# Fitting a minibinder to a hydrophobic patch ringed by lysines

This site on a DUF523 domain-containing protein poses a mixed chemical problem: a binder must cover exposed hydrophobic side chains while accommodating the lysines and polar groups around them. All structures and outcomes here come from computational prediction of the interface, not from measurement.

Target sequence: MFLISGCLIGINCKYNGSNNKNREVVELVKKGLAVPFCPEQLGGLPTPRYASEIQQGSGEDVLEGRARVINQIGQDVTENFKRGAEEALKLAKILGTKFAILKSKSPSCGYGKIYDGSFSGVLVNGNGVTAALFLKNGIKVITEKDEIKKSLSFN

Starting binder, 64 residues with three helices: WHFEDEDMDREEAYQLLKNLFEWFKNQSDYGKDPDIARTIDLIKRLYELLKAGDKEGFLAVARQ

Co-folded model of the target and the binder:
């Protein structure tokens, strides 16, 4: 059983109270193969909330204390993101999760690409805080932008 | 009992799944989305297996 970002199945847990429903991810939930979660809400952030971006670094840097996560009105939400990542890792360990499908570009869930901290739509290479913690702990991560069926067929 | 290579006990796992269940309950109650309802039932089953101390039953559901 694996973890998925809850917005990918239509849960309204995005910062703005909307979702990113993805048909392939919904089918995995219907088969009882996946557990949705939202690391930002697990970390104590409400919905709706201000959008956040990692400042001058990646999720790995946040975990190591070298970078902060700031929302669009300047509030520091670093500890909420770290707490959400740790709670998500605990869920993964309870479930024996080896694989997660996370929302692309998210400062928590992004894999491979994240926003650069300028709130201007600029992408850089990097991982979100939760994605970085999962990878550090041997959990494979893909996003809704990957070929999900192909990625699962090798497991 | 403990999960994987971590020193997380059953009480900590209860609280984690309870928090997740409450989160999903609030979502499904608001929207009544049938896709979310299946997830709630799965988490509830996992939570009840932890509460009952049924490690083999929990692992059978979680690791199928």
């Amino acid at each position: 059983m694996f973890l998925i970002s809850g917005c990918l199945i239509g849960i309204n847990c995005k910062y703005n109270g909307s979702n990113n429903k993805n048909r392939e991810v919904v089918e995995l939930v219907k088969k009882g193969l996946a557990v949705p979660f939202c690391p930002e809400q697990l970390g104590g952030l409400p919905t709706p909330r201000y959008a956040s971006e990692i400042q001058q670094g990646s999720g790995e840097d946040v975990l190591e204390g070298r970078a902060r996560v700031i929302n669009q009105i300047g509030q520091d939400v670093t500890e909420n993101f770290k707490r959400g990542a740790e709670e998500a890792l605990k869920l993964a360990k309870i479930l024996g999760t080896k694989f997660a499908i996370l929302k692309s570009k998210s400062p928590s869930c992004g894999y491979g690409k994240i926003y650069d901290g300028s709130f201007s739509g600029v992408l850089v290479n990097g991982n979100g805080v939760t994605a970085a913690l999962f990878l550090k702990n041997g959990i494979k991560v893909i996003t809704e932008k990957d070929e999900i069926k192909k990625s699962l067929s090798f497991n | 009992w403990h999960f994987e290579d971590e020193d997380m006990d059953r009480e900590e796992a209860y609280q984690l799944l309870k928090n997740l269940f409450e989160w999903f309950k609030n979502q499904s109650d608001y929207g009544k989305d049938p896709d979310i309802a299946r997830t709630i039932d799965l988490i509830k089953r996992l939570y009840e297996l932890l509460k009952a101390g049924d490690k083999e039953g929990f692992l059978a559901v979680a690791r199928q």

Each step mutates the parent, meaning the best binder so far, and is compared with it.

## The rim and the hydrophobic patch

Q: How does R38Q look for binding?

A: Unremarkable, with predicted binding about the same, so the parent stays. In binder helix 2, Arg38 lies against target Lys30 and hydrogen-bonds to its backbone. Glutamine keeps the contact without the bond, suggesting that the bond adds little.

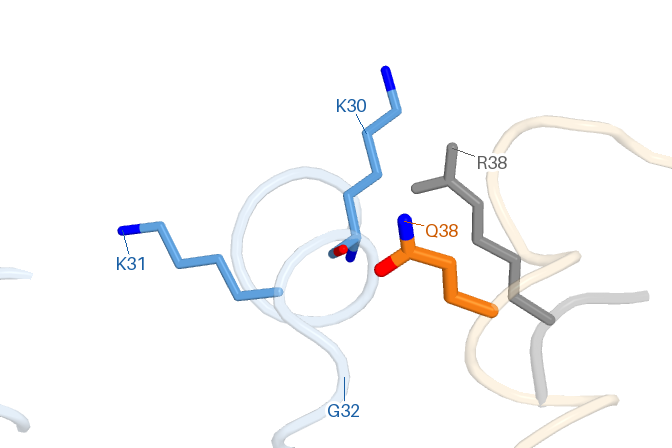
R38Q beside target Lys30, Lys31 and Gly32, with the old side chain gray, the new one orange and target residues blue. Dashes in these pictures mark polar contacts in a single prediction; the text goes by what most predictions agree on, which may be fewer bonds.

Q: Does E12W+L46V reduce the binder's affinity for the target?

A: Yes, predicted affinity falls sharply, and both mutations are dropped. In the parent, Glu12 of helix 1 forms a salt bridge with target Lys90, while Leu46 of helix 2 grazes target Leu95. The variant cannot be placed reliably on the target. Losing the charge pair or shortening the leucine could each be responsible.

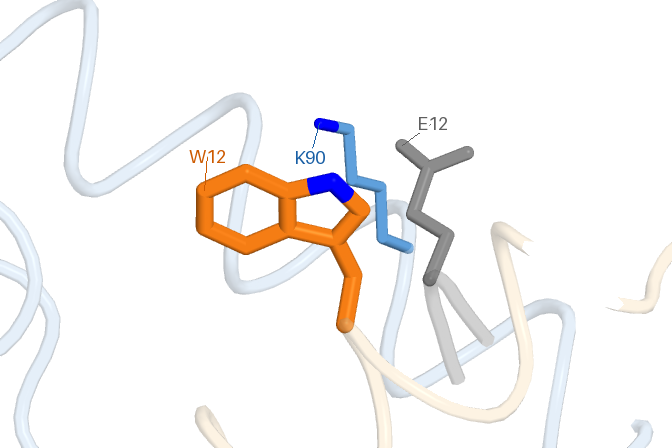
E12W near target Lys90, with the variant laid onto the parent's pose.

Q: Does T39S+F58Q hurt binding?

A: Yes, it hurts predicted binding badly and is discarded. Binder Thr39 in helix 2 rests on target Pro36, and binder Phe58 in helix 3 on target Ile94. No dependable complex emerges for the variant. Both mutations remove nonpolar surface from hydrophobic contacts, a plausible cost that cannot be assigned to either alone.

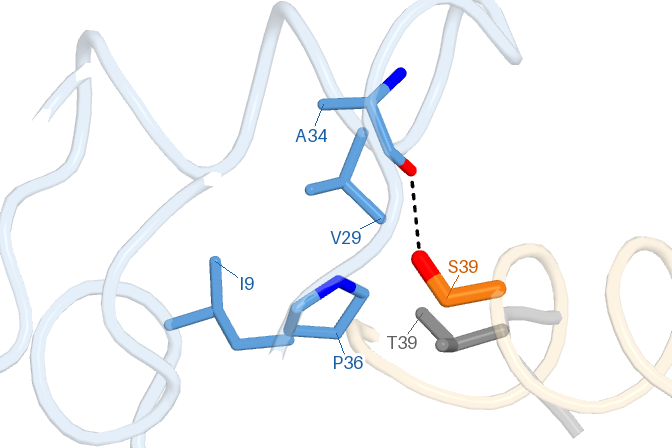
T39S among target Ile9, Val29, Ala34 and Pro36.

Q: Evaluate F3I: better binder, worse binder, or equivalent?

A: Equivalent in the prediction, so Phe3 stays. In the binder's opening loop, either side chain meets target Ile94, so this contact does not seem to need an aromatic ring.

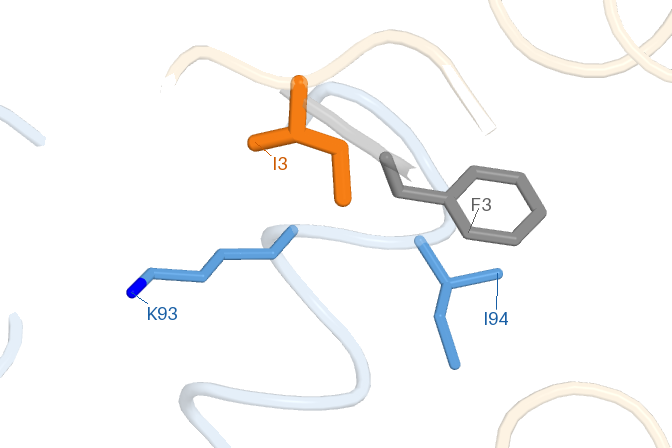
F3I beside target Lys93 and Ile94.

## Helix 1 and its flanks

Q: True or false: with L17Q+F24W, the binder no longer binds as well as the parent.

A: True, it is predicted to bind far less well, and the parent stands. In binder helix 1, Leu17 skims target Leu91, and Phe24 sits against target Ile11 and Pro36. The variant's placement is uncertain. Tryptophan may crowd its site, or glutamine may disturb hydrophobic packing.

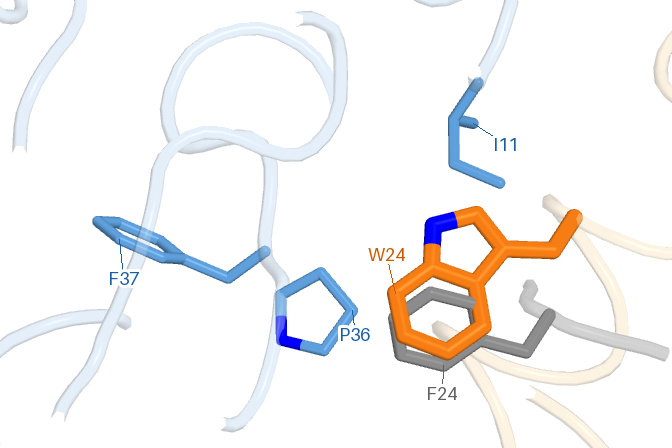
F24W beside target Ile11, Pro36 and Phe37.

Q: How does L17E look for binding?

A: Poor; predicted binding deteriorates greatly, so Leu17 stays. With no reliable pose for the variant, the leucine's slight contact with target Leu91 hardly explains the loss. It may support the binder's own fold, or glutamate may be repelled by target Glu87. Both variants with a polar residue here fare badly.

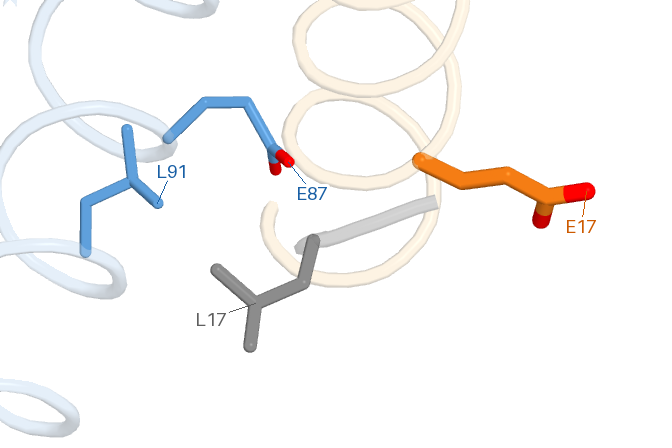
L17E near target Glu87 and Leu91, with the variant laid onto the parent's pose.

Q: Does M8E+D35L reduce affinity?

A: Yes, it reduces predicted affinity and is not kept. Binder loop residue Met8 touches target Lys90 and Ile94. Binder Asp35, in helix 2, forms salt bridges with target Lys21 and Lys30, which leucine cannot make. The variant has no trustworthy pose, and either mutation could contribute.

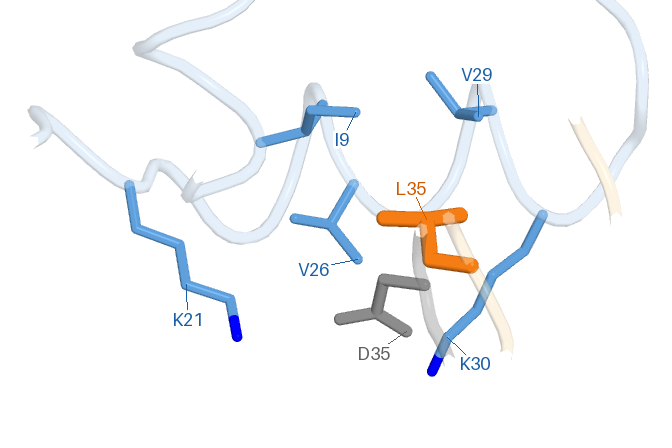
D35L among target Ile9, Lys21, Val26, Val29 and Lys30.

Q: Does L20M hurt binding?

A: No, it helps predicted binding greatly, and this variant becomes the parent. Binder Leu20 in helix 1 contacts target Phe37 and Leu91; methionine keeps both and also reaches target Leu42. Nearby, binder Phe24 gains target Phe37 and Cys38, and binder Trp23 trades target Ile11 for Leu42, although binder Ala13 and Leu16 lose some contact. The longer, flexible side chain probably fits this hydrophobic surface better.

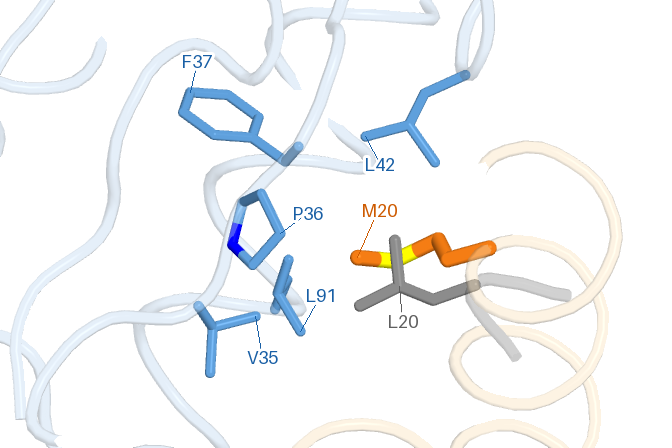
L20M among target Val35, Pro36, Phe37, Leu42 and Leu91.

## Around the turn from helix 1 to helix 2

Q: Evaluate D29N: better binder, worse binder, or equivalent?

A: A worse binder by prediction, so Asp29 stays. Neither residue in this binder loop touches the target consistently, so direct contacts do not explain the result. Among several shifts elsewhere, binder Gln27 loses its hydrogen bond to target Gln41, which suggests an indirect effect.

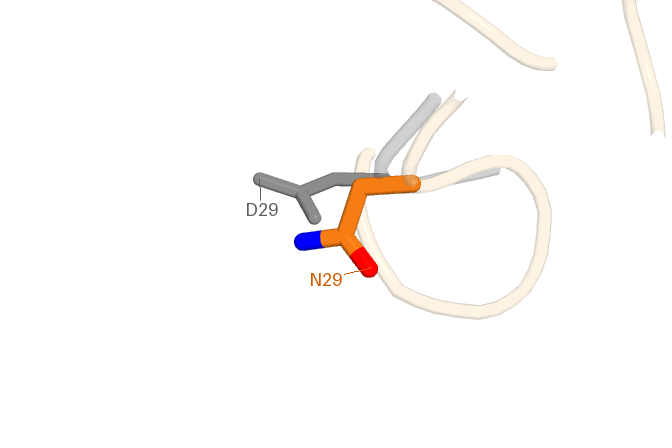
D29N, with no target residue close enough to draw.

Q: True or false: with T39A, the binder no longer binds as well as the parent.

A: False; it is predicted to bind about as well, and the parent is unchanged. Binder Thr39 touches target Ile9 and Pro36, whereas alanine touches target Val29 and Pro36. The threonine hydroxyl appears dispensable.

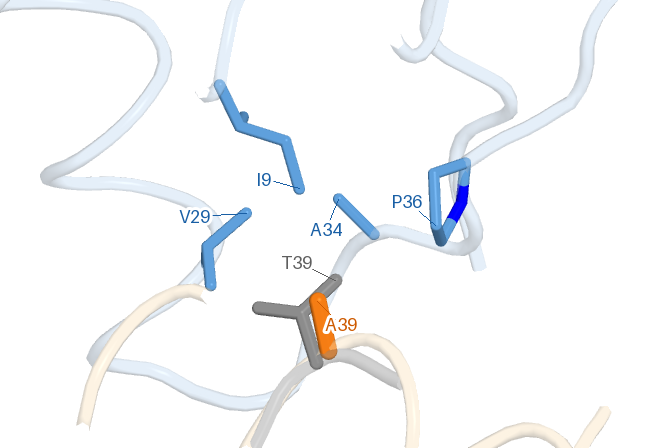
T39A among target Ile9, Val29, Ala34 and Pro36.

Q: How does Q27D look for binding?

A: Poor; predicted binding deteriorates, so Gln27 stays. At the end of binder helix 1, it hydrogen-bonds to target Asn12 through its backbone and to target Gln41 through its side chain. Aspartate keeps the backbone bonds but loses the Gln41 bond, perhaps because it is too short in this setting.

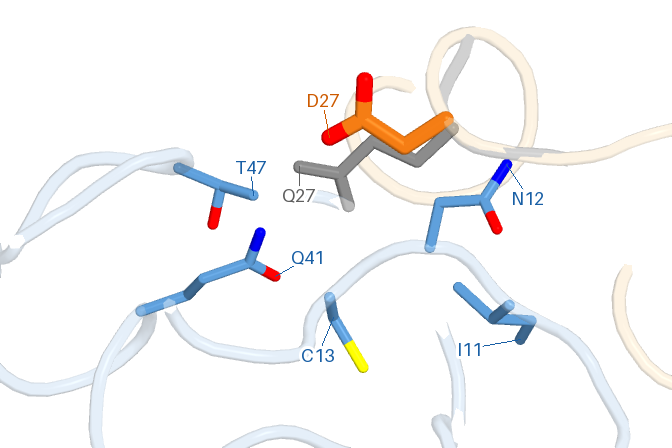
Q27D among target Ile11, Asn12, Cys13, Gln41 and Thr47.

Q: Does H2R+Q27D reduce affinity?

A: Yes, computed affinity drops, and the pair is set aside. Neither histidine nor arginine at binder loop position 2 makes lasting contact with the target. Binder Asp27 again lacks the bond to target Gln41, and a new bond from binder Arg38 to the backbone of target Lys30 apparently fails to compensate.

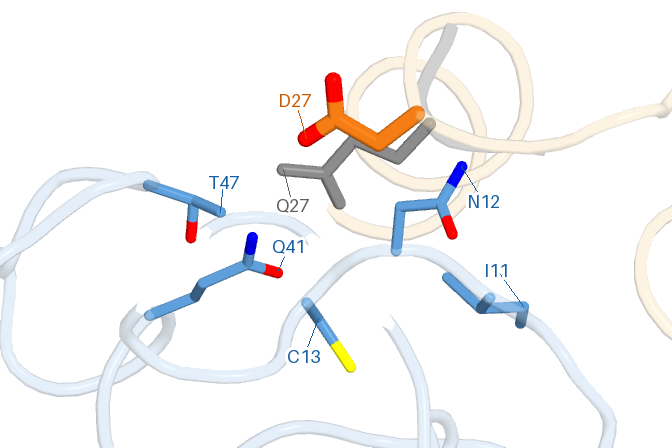
Q27D, from H2R+Q27D, near target Asn12 and Gln41.

Q: Does W23Q+T39A hurt binding?

A: No, it helps predicted binding, and both mutations enter the parent. In helix 1, binder Trp23 leans on target Gln41 and Leu42; glutamine gives up the leucine but hydrogen-bonds to Gln41. Binder Ala39 keeps target Pro36 while losing Ile9, and binder Phe58 gains target Ile94. Since T39A alone is neutral, the amide pairing is the likelier source of the gain, though the mutations may cooperate.

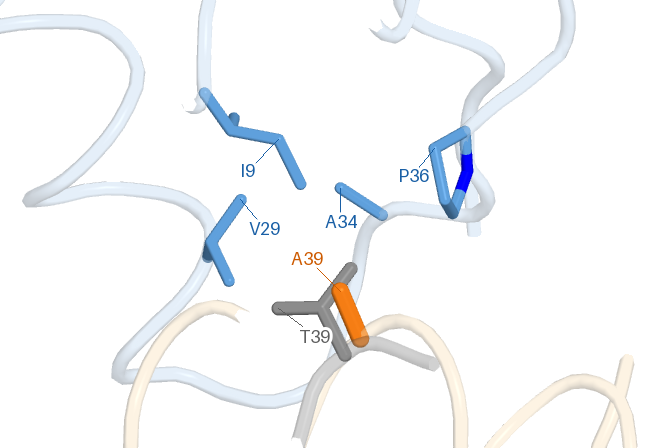
T39A, from W23Q+T39A, among target Ile9, Val29, Ala34 and Pro36.

## The lysine rim and the polar contacts

Q: Evaluate E6T: better binder, worse binder, or equivalent?

A: Equivalent as modelled, so Glu6 stays. This binder loop residue has no persistent target contact, while threonine touches target Lys93. An added contact with a flexible lysine seems worth little.

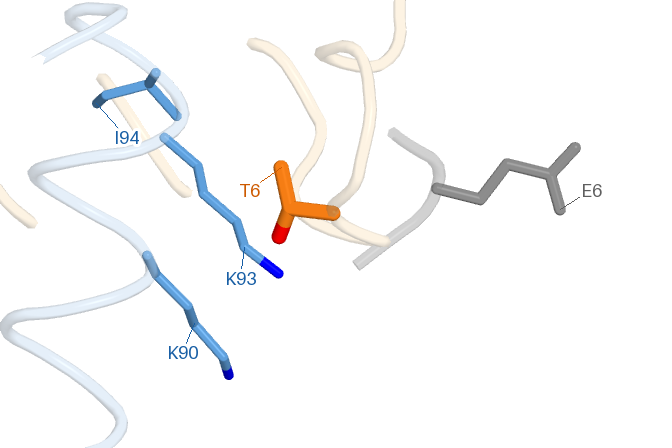
E6T near target Lys90, Lys93 and Ile94, with the parent laid onto the variant's pose.

Q: True or false: with D35Q, the binder no longer binds as well as the parent.

A: False; expected binding is about equal, and the parent stands. Either residue lies against target Val26 and Lys30. Binder Asp35 forms no salt bridge in this parent, which may be why its charge is expendable.

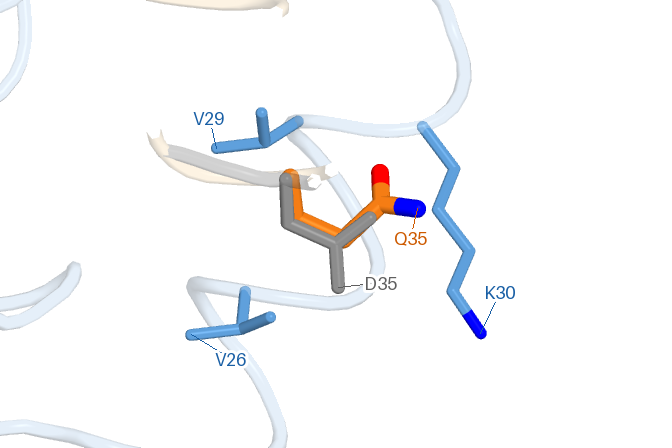
D35Q beside target Val26, Val29 and Lys30.

Q: How does M8I+Q27D look for binding?

A: Unremarkable, with predicted binding essentially unchanged, so neither is kept. Binder Ile8 preserves methionine's contacts with target Lys90 and Ile94. Here binder Asp27 does hydrogen-bond to target Gln41, while binder Gln23 loses that bond and binder Glu12 gains a salt bridge with target Lys90. The cost of Q27D thus seems to depend on the surrounding sequence.

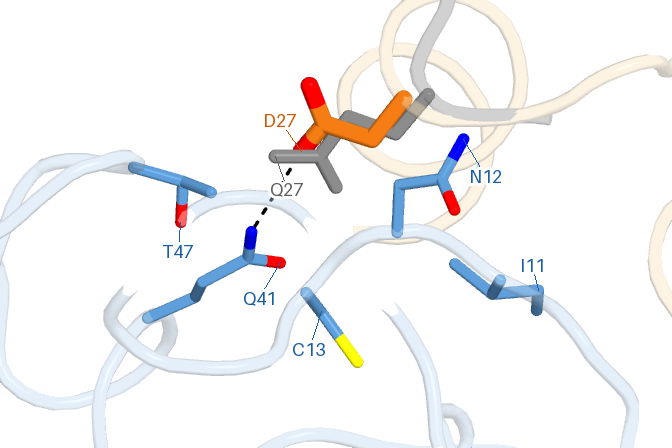
Q27D, from M8I+Q27D, near target Asn12 and Gln41.

## Hydrophobic contacts of helices 2 and 3

Q: Does I36V reduce affinity?

A: No, it leaves predicted affinity about as is, and Ile36 stays. In binder helix 2, isoleucine meets target Gly10, while valine meets target Ile9 and Ile11, apparently an even trade.

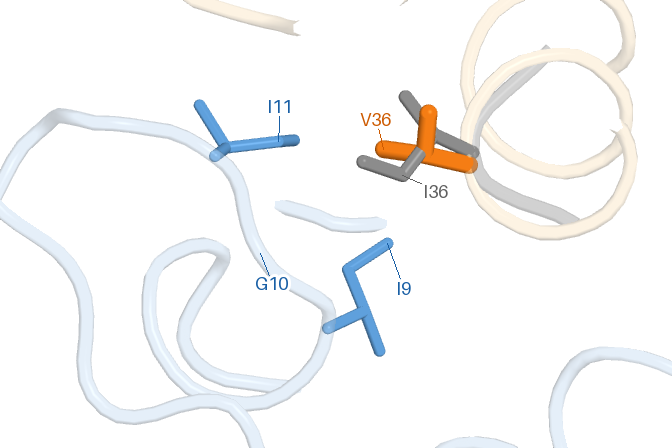
I36V beside target Ile9, Gly10 and Ile11.

Q: Does F58Y hurt binding?

A: No, predicted binding is essentially unchanged, and Phe58 stays. Tyrosine replaces packing against target Ile94 with a hydrogen bond to its backbone, while binder Leu46 loses target Leu95. The gain and losses may cancel.

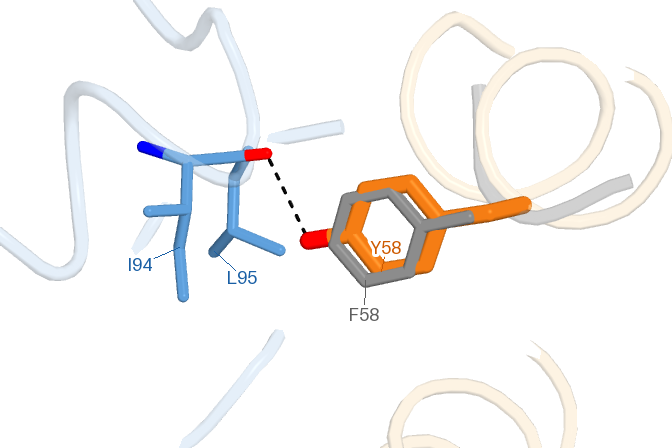
F58Y beside target Ile94 and Leu95.

## The whole interface

The best design carries L20M+W23Q+T39A and is predicted to bind far better than the start, with a confidently modelled interface.

Final sequence: WHFEDEDMDREEAYQLLKNMFEQFKNQSDYGKDPDIARAIDLIKRLYELLKAGDKEGFLAVARQ

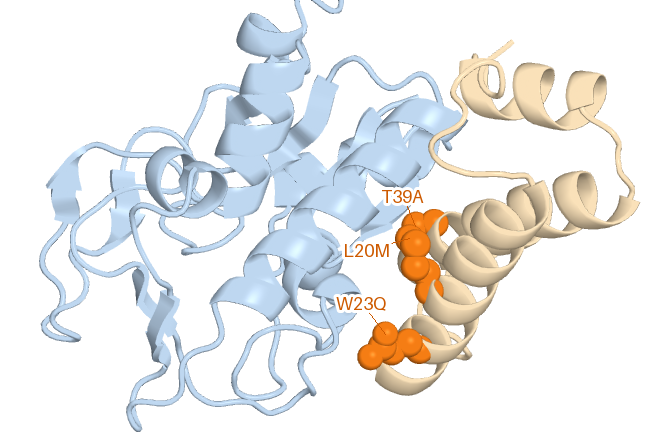
The final complex, with the target pale blue, the binder pale orange and the side chains of L20M+W23Q+T39A as orange spheres.

The predictions favor a hydrophobic center, with a long, flexible methionine at binder position 20 reaching target Phe37, Leu42 and Leu91, and binder Phe24 alongside. Next to it, they favor glutamines at binder positions 23 and 27 that hydrogen-bond to target Gln41. Alanine suffices at binder position 39, over target Pro36. Around target Ile94, binder positions 3, 8 and 58 tolerate swaps that keep a largely hydrophobic side chain.

The predictions disfavor polar residues at binder position 17, asparagine at 29, and aspartate at 27 where it forfeits the Gln41 bond. E12W+L46V, T39S+F58Q, L17Q+F24W and M8E+D35L are also best avoided, though that evidence applies to the pairs rather than to each mutation.